Interviewer: What is the target, and what is the site like?

Designer: It is a STAS domain-containing protein from Planctomycetota, and this sequence may be just one domain of it. The site is a surface of strands and adjoining loops. Every structure and binding effect here is a computer prediction, with nothing measured.

Interviewer: The target sequence is: MTDSGPILQIYSTGPMTVLGFGGREILDQLDIGACRSEIIALVKEHSTEKLAFDLTGVKLVPSGMLGLLASLRQLNVEVHVCNPSDDVREVLEVTKLDQILQVYDVEIEKGEQ

The starting binder, a 123-residue nanobody, is: DVQLVESGGGLVQPGGSLRLSCAASGRILSDALLGWFRQAPGKEREFIGAIGWGSGTKYYALSEKGRFTISRDNSKNTLYLQMNSLRPEDTAVYYCAADERGGVTLPDDYQYWGQGTLVTVSS

Backbone model:
Amino acid sequence: MTDSGPILQIYSTGPMTVLGFGGREILDQLDIGACRSEIIALVKEHSTEKLAFDLTGVKLVPSGMLGLLASLRQLNVEVHVCNPSDDVREVLEVTKLDQILQVYDVEIEKGEQ
Amino acid sequence: DVQLVESGGGLVQPGGSLRLSCAASGRILSDALLGWFRQAPGKEREFIGAIGWGSGTKYYALSEKGRFTISRDNSKNTLYLQMNSLRPEDTAVYYCAADERGGVTLPDDYQYWGQGTLVTVSS
Repeated sequence: MTDSGPILQIYSTGPMTVLGFGGREILDQLDIGACRSEIIALVKEHSTEKLAFDLTGVKLVPSGMLGLLASLRQLNVEVHVCNPSDDVREVLEVTKLDQILQVYDVEIEKGEQ
Repeated sequence: DVQLVESGGGLVQPGGSLRLSCAASGRILSDALLGWFRQAPGKEREFIGAIGWGSGTKYYALSEKGRFTISRDNSKNTLYLQMNSLRPEDTAVYYCAADERGGVTLPDDYQYWGQGTLVTVSS
């Protein structure tokens, strides 16, 4: 089966840029380097100050992706992790990433205008 | 600067519905967030929901379980909160707030605040 969707789903851009993972449950097949490059470009293009990732439906986040999220703080942005599953939240706690990432639950509905 | 004025609060019976309005004046940037918070006596301000002014993207606190709906009318510069199935625990002062810097759920990220409108849910 062909995966024709983009790696990152853009919900909004600007001082607050909100990204999702296109409904994927397991993020182990994503190209970390390509994700990093796309995220950096978005942050610089839109002068982003806060970068949020919607993990709704995501069940597994590999350590490489967690490392990516933590590394984005080098761009002088706040990094938010929204709606992690219980399993993902436990991993963030054990790794202490919840101390440097802002983790919270929020239902997000994309606009249709 | 942005000025926000809430209205529509009052006394309502448990199980009832109420719609709050927030009239905004001044320049609202298209990438701003406008949102609703509430504060019950002795508690911190609690995020209810927000909407991206230009994008229309809606954000809701999960604790509301679909009872509350946020909307906007850009032609009237007005933000709305529709509250259904109200409970005594919903009694609080409800605040409209605006954030031009991209914050979502934290009160400290919002720069502009209305004066609040009191909602009392009681028989």

Numbering runs sequentially along each chain, with no antibody scheme. In the first round, does V104F strengthen the binder's hold on the target?

Designer: Yes, it greatly strengthens predicted binding and becomes the running best. With valine at this CDR3 position, the binder cannot be placed reliably on the target. Phe104 settles against the target's Met16 and Tyr104, so the larger ring probably supplies a hydrophobic anchor that valine is too short to provide.

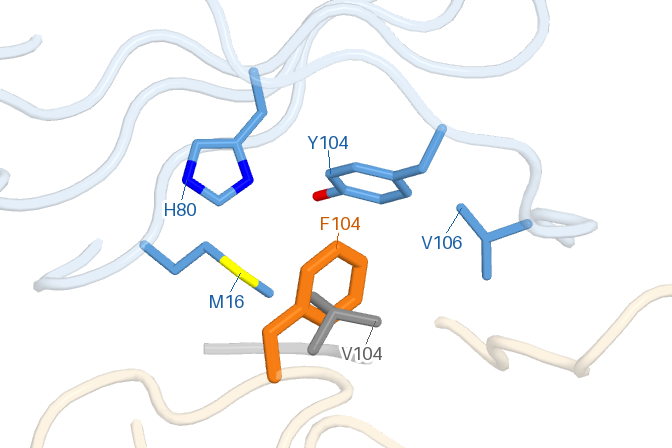
V104F is shown with target Met16, His80, Tyr104 and Val106, with the old side chain gray, the new one orange and target residues blue. Throughout, dashed lines are the polar contacts of just the one model drawn; a bond that most other predictions lack is treated as absent in the text.

Interviewer: Is E100Y deleterious to binding?

Designer: No, it is predicted to be about neutral, so the binder keeps Glu100. That CDR3 glutamate has no stable partner on the target, and tyrosine only grazes target Pro15. Other shifts may cancel out: the binder's Gly102 backbone gains a hydrogen bond to target Lys50, for example, while its Arg101 loses a salt bridge to target Glu49.

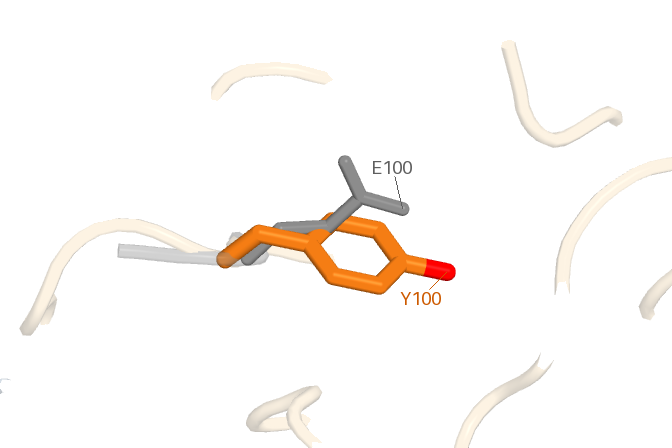
E100Y is shown with no target residue near enough to draw.

Interviewer: Which direction does binding move with K58N?

Designer: Downward, in the prediction, so Lys58 stays in CDR2. Both residues make the same backbone-to-backbone hydrogen bond with target Glu109, and the contacts don't explain the drop.

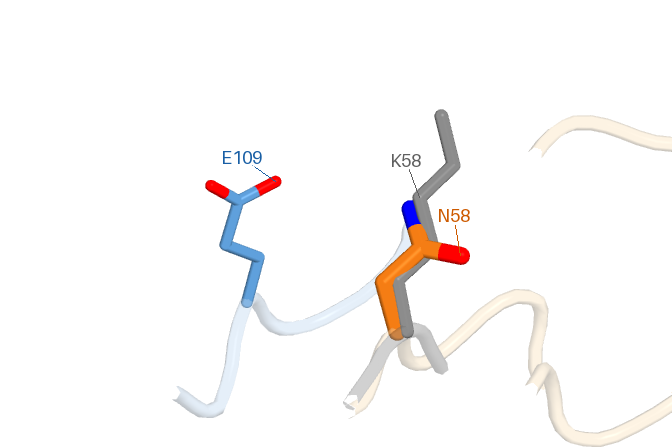
K58N is shown beside target Glu109.

Interviewer: Does Y59I sacrifice binding strength?

Designer: No, predicted strength improves, and this becomes the running best. In CDR2, Tyr59 lies against target Val18 and Ile108, whereas isoleucine meets Val106. The binder's Thr57 now rests on target Tyr11, and its framework Leu62 gains contact with target Val106 and a backbone hydrogen bond with Asp105. Some contacts go, including the binder's Arg101 salt bridge. Removing a polar hydroxyl from this hydrophobic patch may let the whole stretch seat better.

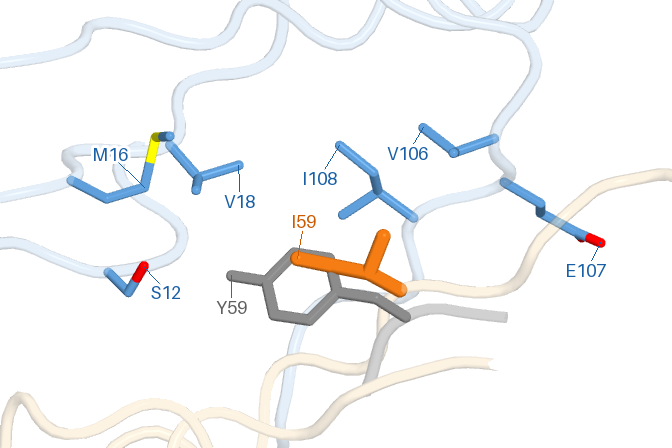
Y59I is shown among target residues including Val18, Val106 and Ile108.

Interviewer: Does D31L reduce how well the binder holds on?

Designer: Yes, the modelled hold is reduced, and the change is dropped. Asp31 in CDR1 leans on target Pro15, while leucine finds no lasting contact. The binder's Arg101 regains its bridge to target Glu49 and its Thr105 meets target Tyr104, but apparently these don't compensate.

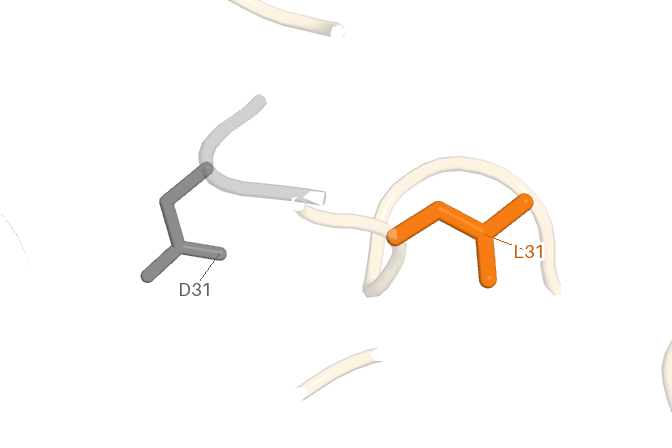
D31L is shown with the old binder laid onto the new pose and no target residue within drawing range.

Interviewer: True or false: F104I would boost the binder's affinity.

Designer: False; predicted affinity goes down. In the running best, the binder's Phe104 nestles among target Met16, Ala52, His80, Cys82 and Tyr104. Isoleucine keeps only Met16, and the binder's Ser55 also leaves target Ser12. A short, branched side chain seems unable to cover the surface that the flat ring does.

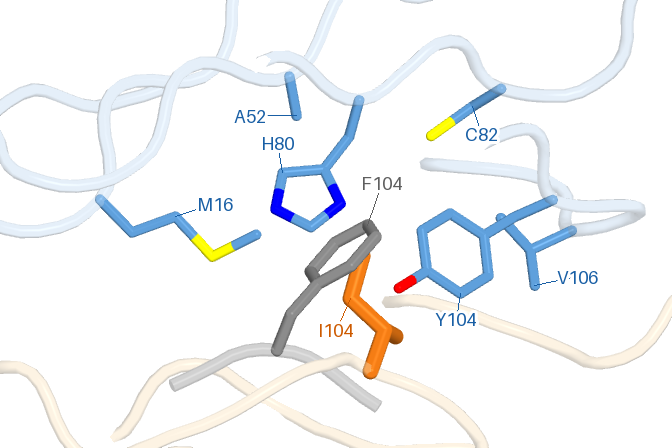
F104I is shown with target Met16, Ala52, His80, Cys82, Tyr104 and Val106.

Interviewer: Does F104L strengthen the hold?

Designer: No, computed binding gets weaker, so Phe104 stays. Leucine reaches target Met16, His80 and Tyr104 but misses Ala52 and Cys82. Hydrophobicity alone appears insufficient here without the ring's size and shape.

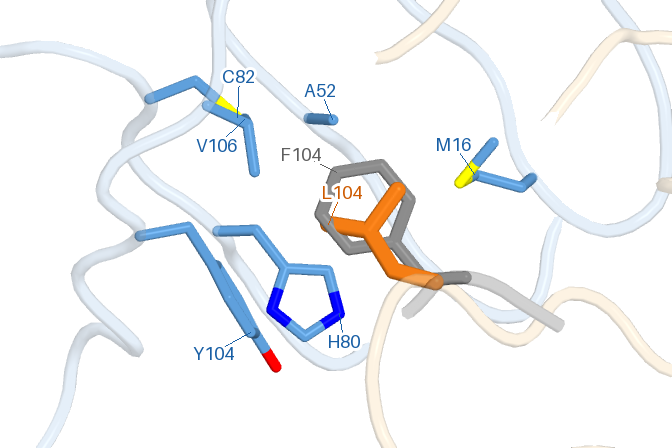
F104L is shown with target Met16, Ala52, His80, Cys82, Tyr104 and Val106.

Interviewer: Is S55G deleterious?

Designer: Yes, it is predicted to be deleterious, and serine is retained. Ser55 in CDR2 sits against target Ser12, and glycine gives up that contact without finding another. It may also loosen the loop, making the bound shape more costly to adopt.

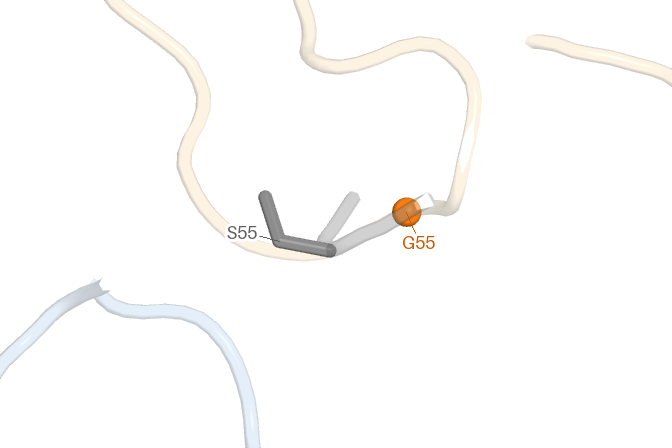
S55G is shown with the old binder overlaid on the new pose and no target residue close enough to include.

Interviewer: Which way does binding move with I59F?

Designer: Upward, by the prediction, giving a new running best. Where the binder's Ile59 touches only target Val106, phenylalanine spans Met16, Val18, Val106 and Ile108. It plausibly suits these nonpolar strand residues by offering tyrosine's ring without the hydroxyl. Elsewhere, the binder's Thr105 picks up target Tyr104, while its Phe104 loses target Ala52 and its Asp109 loses a salt bridge to target Lys50.

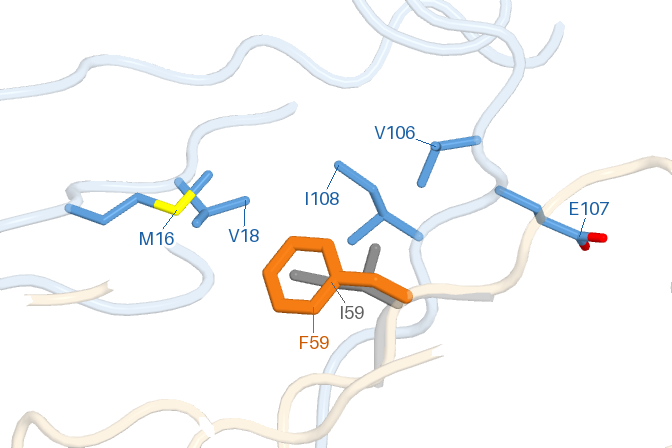
I59F is shown with target Met16, Val18, Val106, Glu107 and Ile108.

Interviewer: Does K58H sacrifice binding strength?

Designer: Yes, predicted strength is sacrificed, so lysine stays. Histidine preserves the backbone bond with target Glu109, and the binder even gains contacts, from its Arg101 to target Pro15 and its Asp109 to target Lys50. Those don't explain the loss. Since asparagine also fares worse, lysine's positive charge may matter near this acidic stretch of the target, though no salt bridge shows it.

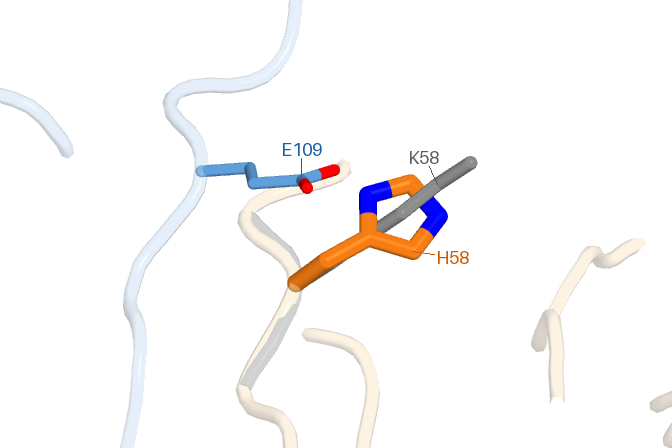
K58H is shown next to target Glu109.

Interviewer: Does G56L reduce the binder's hold?

Designer: Yes, the predicted hold is greatly reduced, and Gly56 remains in CDR2. Glycine skims target Glu109 and Gly111. Leucine also brushes Glu112 and Gln113 but settles against none of them, and the binder's Leu62 loses target Asn83. This polar tail offers a hydrophobic side chain little, and the binder's loop may need glycine's backbone freedom.

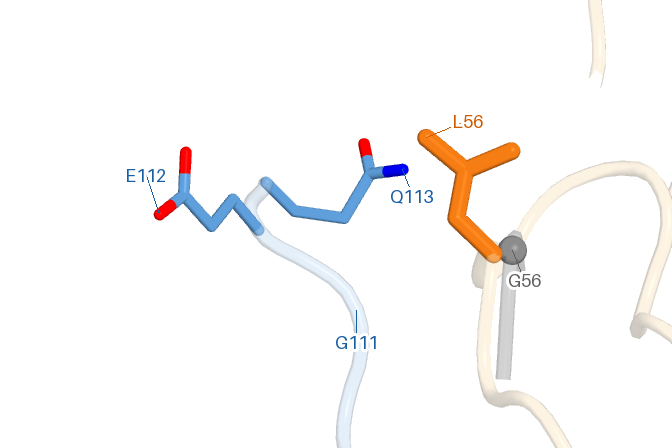
G56L is shown with target Gly111, Glu112 and Gln113.

Interviewer: True or false: G103Y would raise affinity.

Designer: False; computed affinity falls sharply, so glycine is kept. Gly103 in CDR3 lightly touches target Met16 and Lys50. Tyrosine presses against Lys50, but the binder's neighboring Phe104 loses target His80. Bulk here probably disturbs the seating of that anchor.

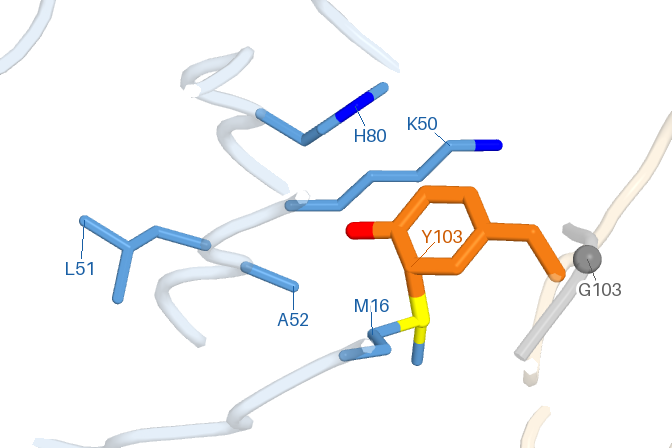
G103Y is shown with target Met16, Lys50, Leu51, Ala52 and His80.

Interviewer: Does G102F strengthen binding?

Designer: No, modelled binding gets weaker, and the running best stands. Gly102, also in CDR3, only grazes target Met16 and Lys50. Phenylalanine lies against Pro15, Glu49 and Lys50, and its backbone hydrogen-bonds to that lysine. The added contacts don't account for the result, though the loop may pay a price for losing a flexible glycine.

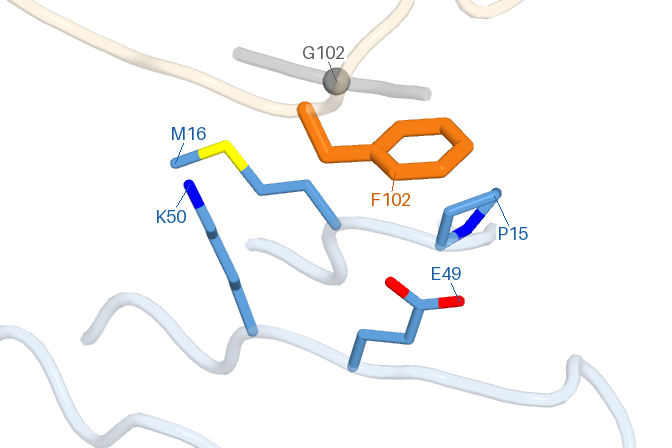
G102F is shown with target Pro15, Met16, Glu49 and Lys50.

Interviewer: Is F59L deleterious to binding?

Designer: Yes, deleterious in the prediction, so Phe59 carries on. Leucine holds target Val106 and Ile108 but lets go of Met16 and Val18. Gains elsewhere, such as the binder's Leu33 meeting target Met16, don't make up the difference. Like isoleucine, leucine seems too small to span the patch.

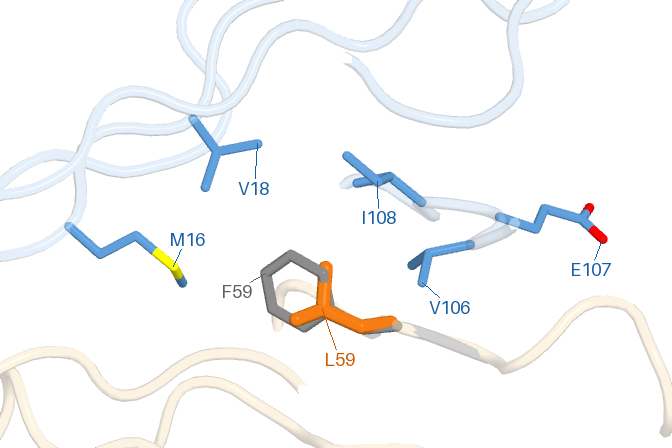
F59L is shown with target Met16, Val18, Val106, Glu107 and Ile108.

Interviewer: Which direction does binding take with F104N?

Designer: Steeply downward, as modelled, and the change is discarded. Asparagine retains target Met16 but loses His80, Cys82 and Tyr104. Farther away, the binder's Thr57 stops resting on target Tyr11, and its Leu62 loses target Asn83 and the backbone bond with Asp105. A small polar amide is likely a poor substitute for the ring, which seems to steady the wider interface.

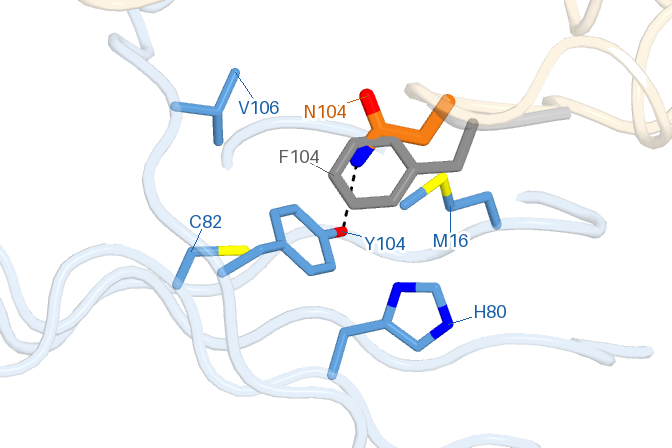
F104N is shown with target Met16, His80, Cys82, Tyr104 and Val106.

Interviewer: Does D109Y cost binding strength?

Designer: Yes, predicted strength drops, so the binder keeps Asp109. This CDR3 aspartate only just reaches target Lys50. Tyrosine lies against that lysine, while the binder's Phe104 gains target Val106 and its Thr105 loses target Tyr104. A negative charge near the lysine may be worth more than the closer contact.

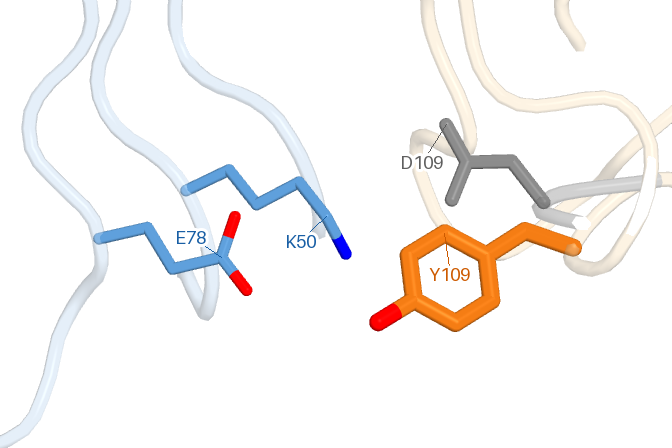
D109Y is shown with target Lys50 and Glu78.

Interviewer: Does D31Y loosen the binder's hold?

Designer: No, the computed hold is essentially unaffected, and Asp31 stays. Tyrosine rests on target Pro15 just as aspartate does. Since leucine loses that contact and fares worse, reaching the proline may matter more than charge at this CDR1 position.

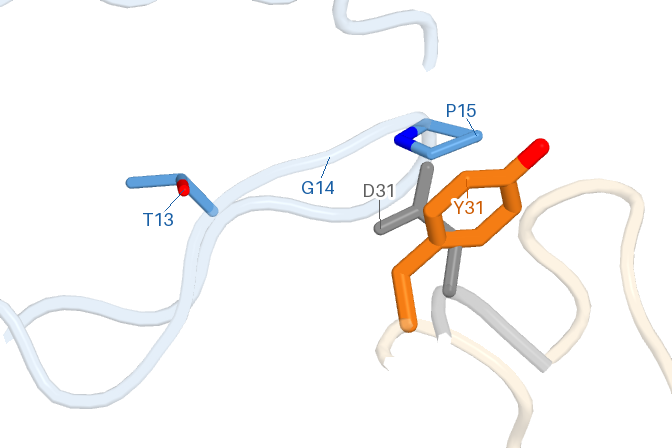
D31Y is shown with target Thr13, Gly14 and Pro15.

Interviewer: True or false: T57S would boost affinity.

Designer: False; predicted affinity goes far down, so threonine is kept. Thr57 in CDR2 both lies against target Tyr11 and hydrogen-bonds to its backbone. Serine keeps the bond but loses the packing, instead touching target Lys110 and bonding to the Gly111 backbone. The binder's Leu62 also loses target Asn83 and its bond with Asp105, and its Phe104 loses target His80. Threonine's extra methyl group may help keep the whole interface aligned.

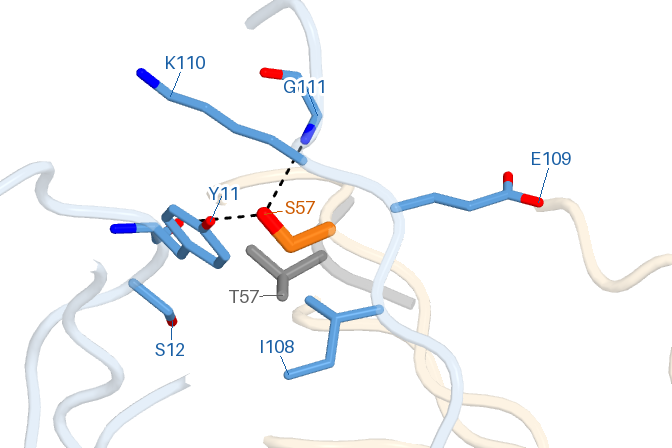
T57S is shown among target residues including Tyr11, Lys110 and Gly111.

Interviewer: Which design comes out best overall?

Designer: The one carrying V104F and Y59F, the latter reached by way of isoleucine. It is predicted to bind far better than the start, with a confidently modelled interface.

Its sequence is: DVQLVESGGGLVQPGGSLRLSCAASGRILSDALLGWFRQAPGKEREFIGAIGWGSGTKFYALSEKGRFTISRDNSKNTLYLQMNSLRPEDTAVYYCAADERGGFTLPDDYQYWGQGTLVTVSS

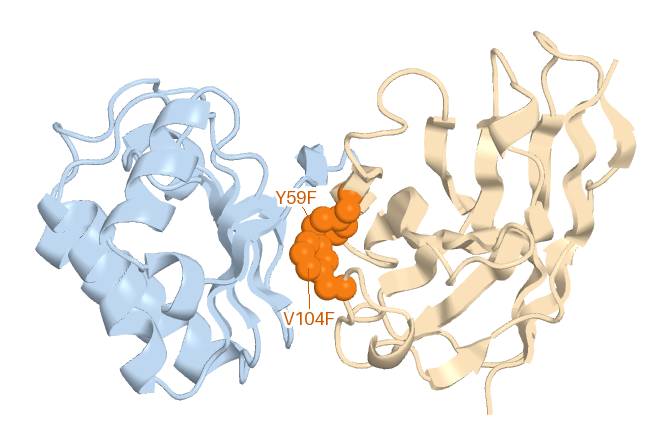
The whole final complex is shown with the target pale blue, the binder pale orange and side chains that differ from the start as orange spheres.

Interviewer: So what does this target want from a binder?

Designer: The predictions favor phenylalanine at binder positions 104 and 59. The first covers target Met16, His80, Cys82 and Tyr104, and the second covers Met16, Val18, Val106 and Ile108. Alongside them, the binder's Lys58, Tyr60 and Leu62 pair backbone to backbone with target Glu109, Glu107 and Asp105, respectively. The binder's Lys65 adds a salt bridge to Glu107, although no round tests the framework positions.

Around that core, the predictions favor threonine at binder position 57 for both its hydroxyl and its methyl, lysine at 58, serine at 55, aspartate at 109, and a residue at 31 that reaches target Pro15. They argue against smaller or more polar replacements for either phenylalanine, and against bulky side chains at the binder's Gly56, Gly102 and Gly103, even where that bulk adds contacts.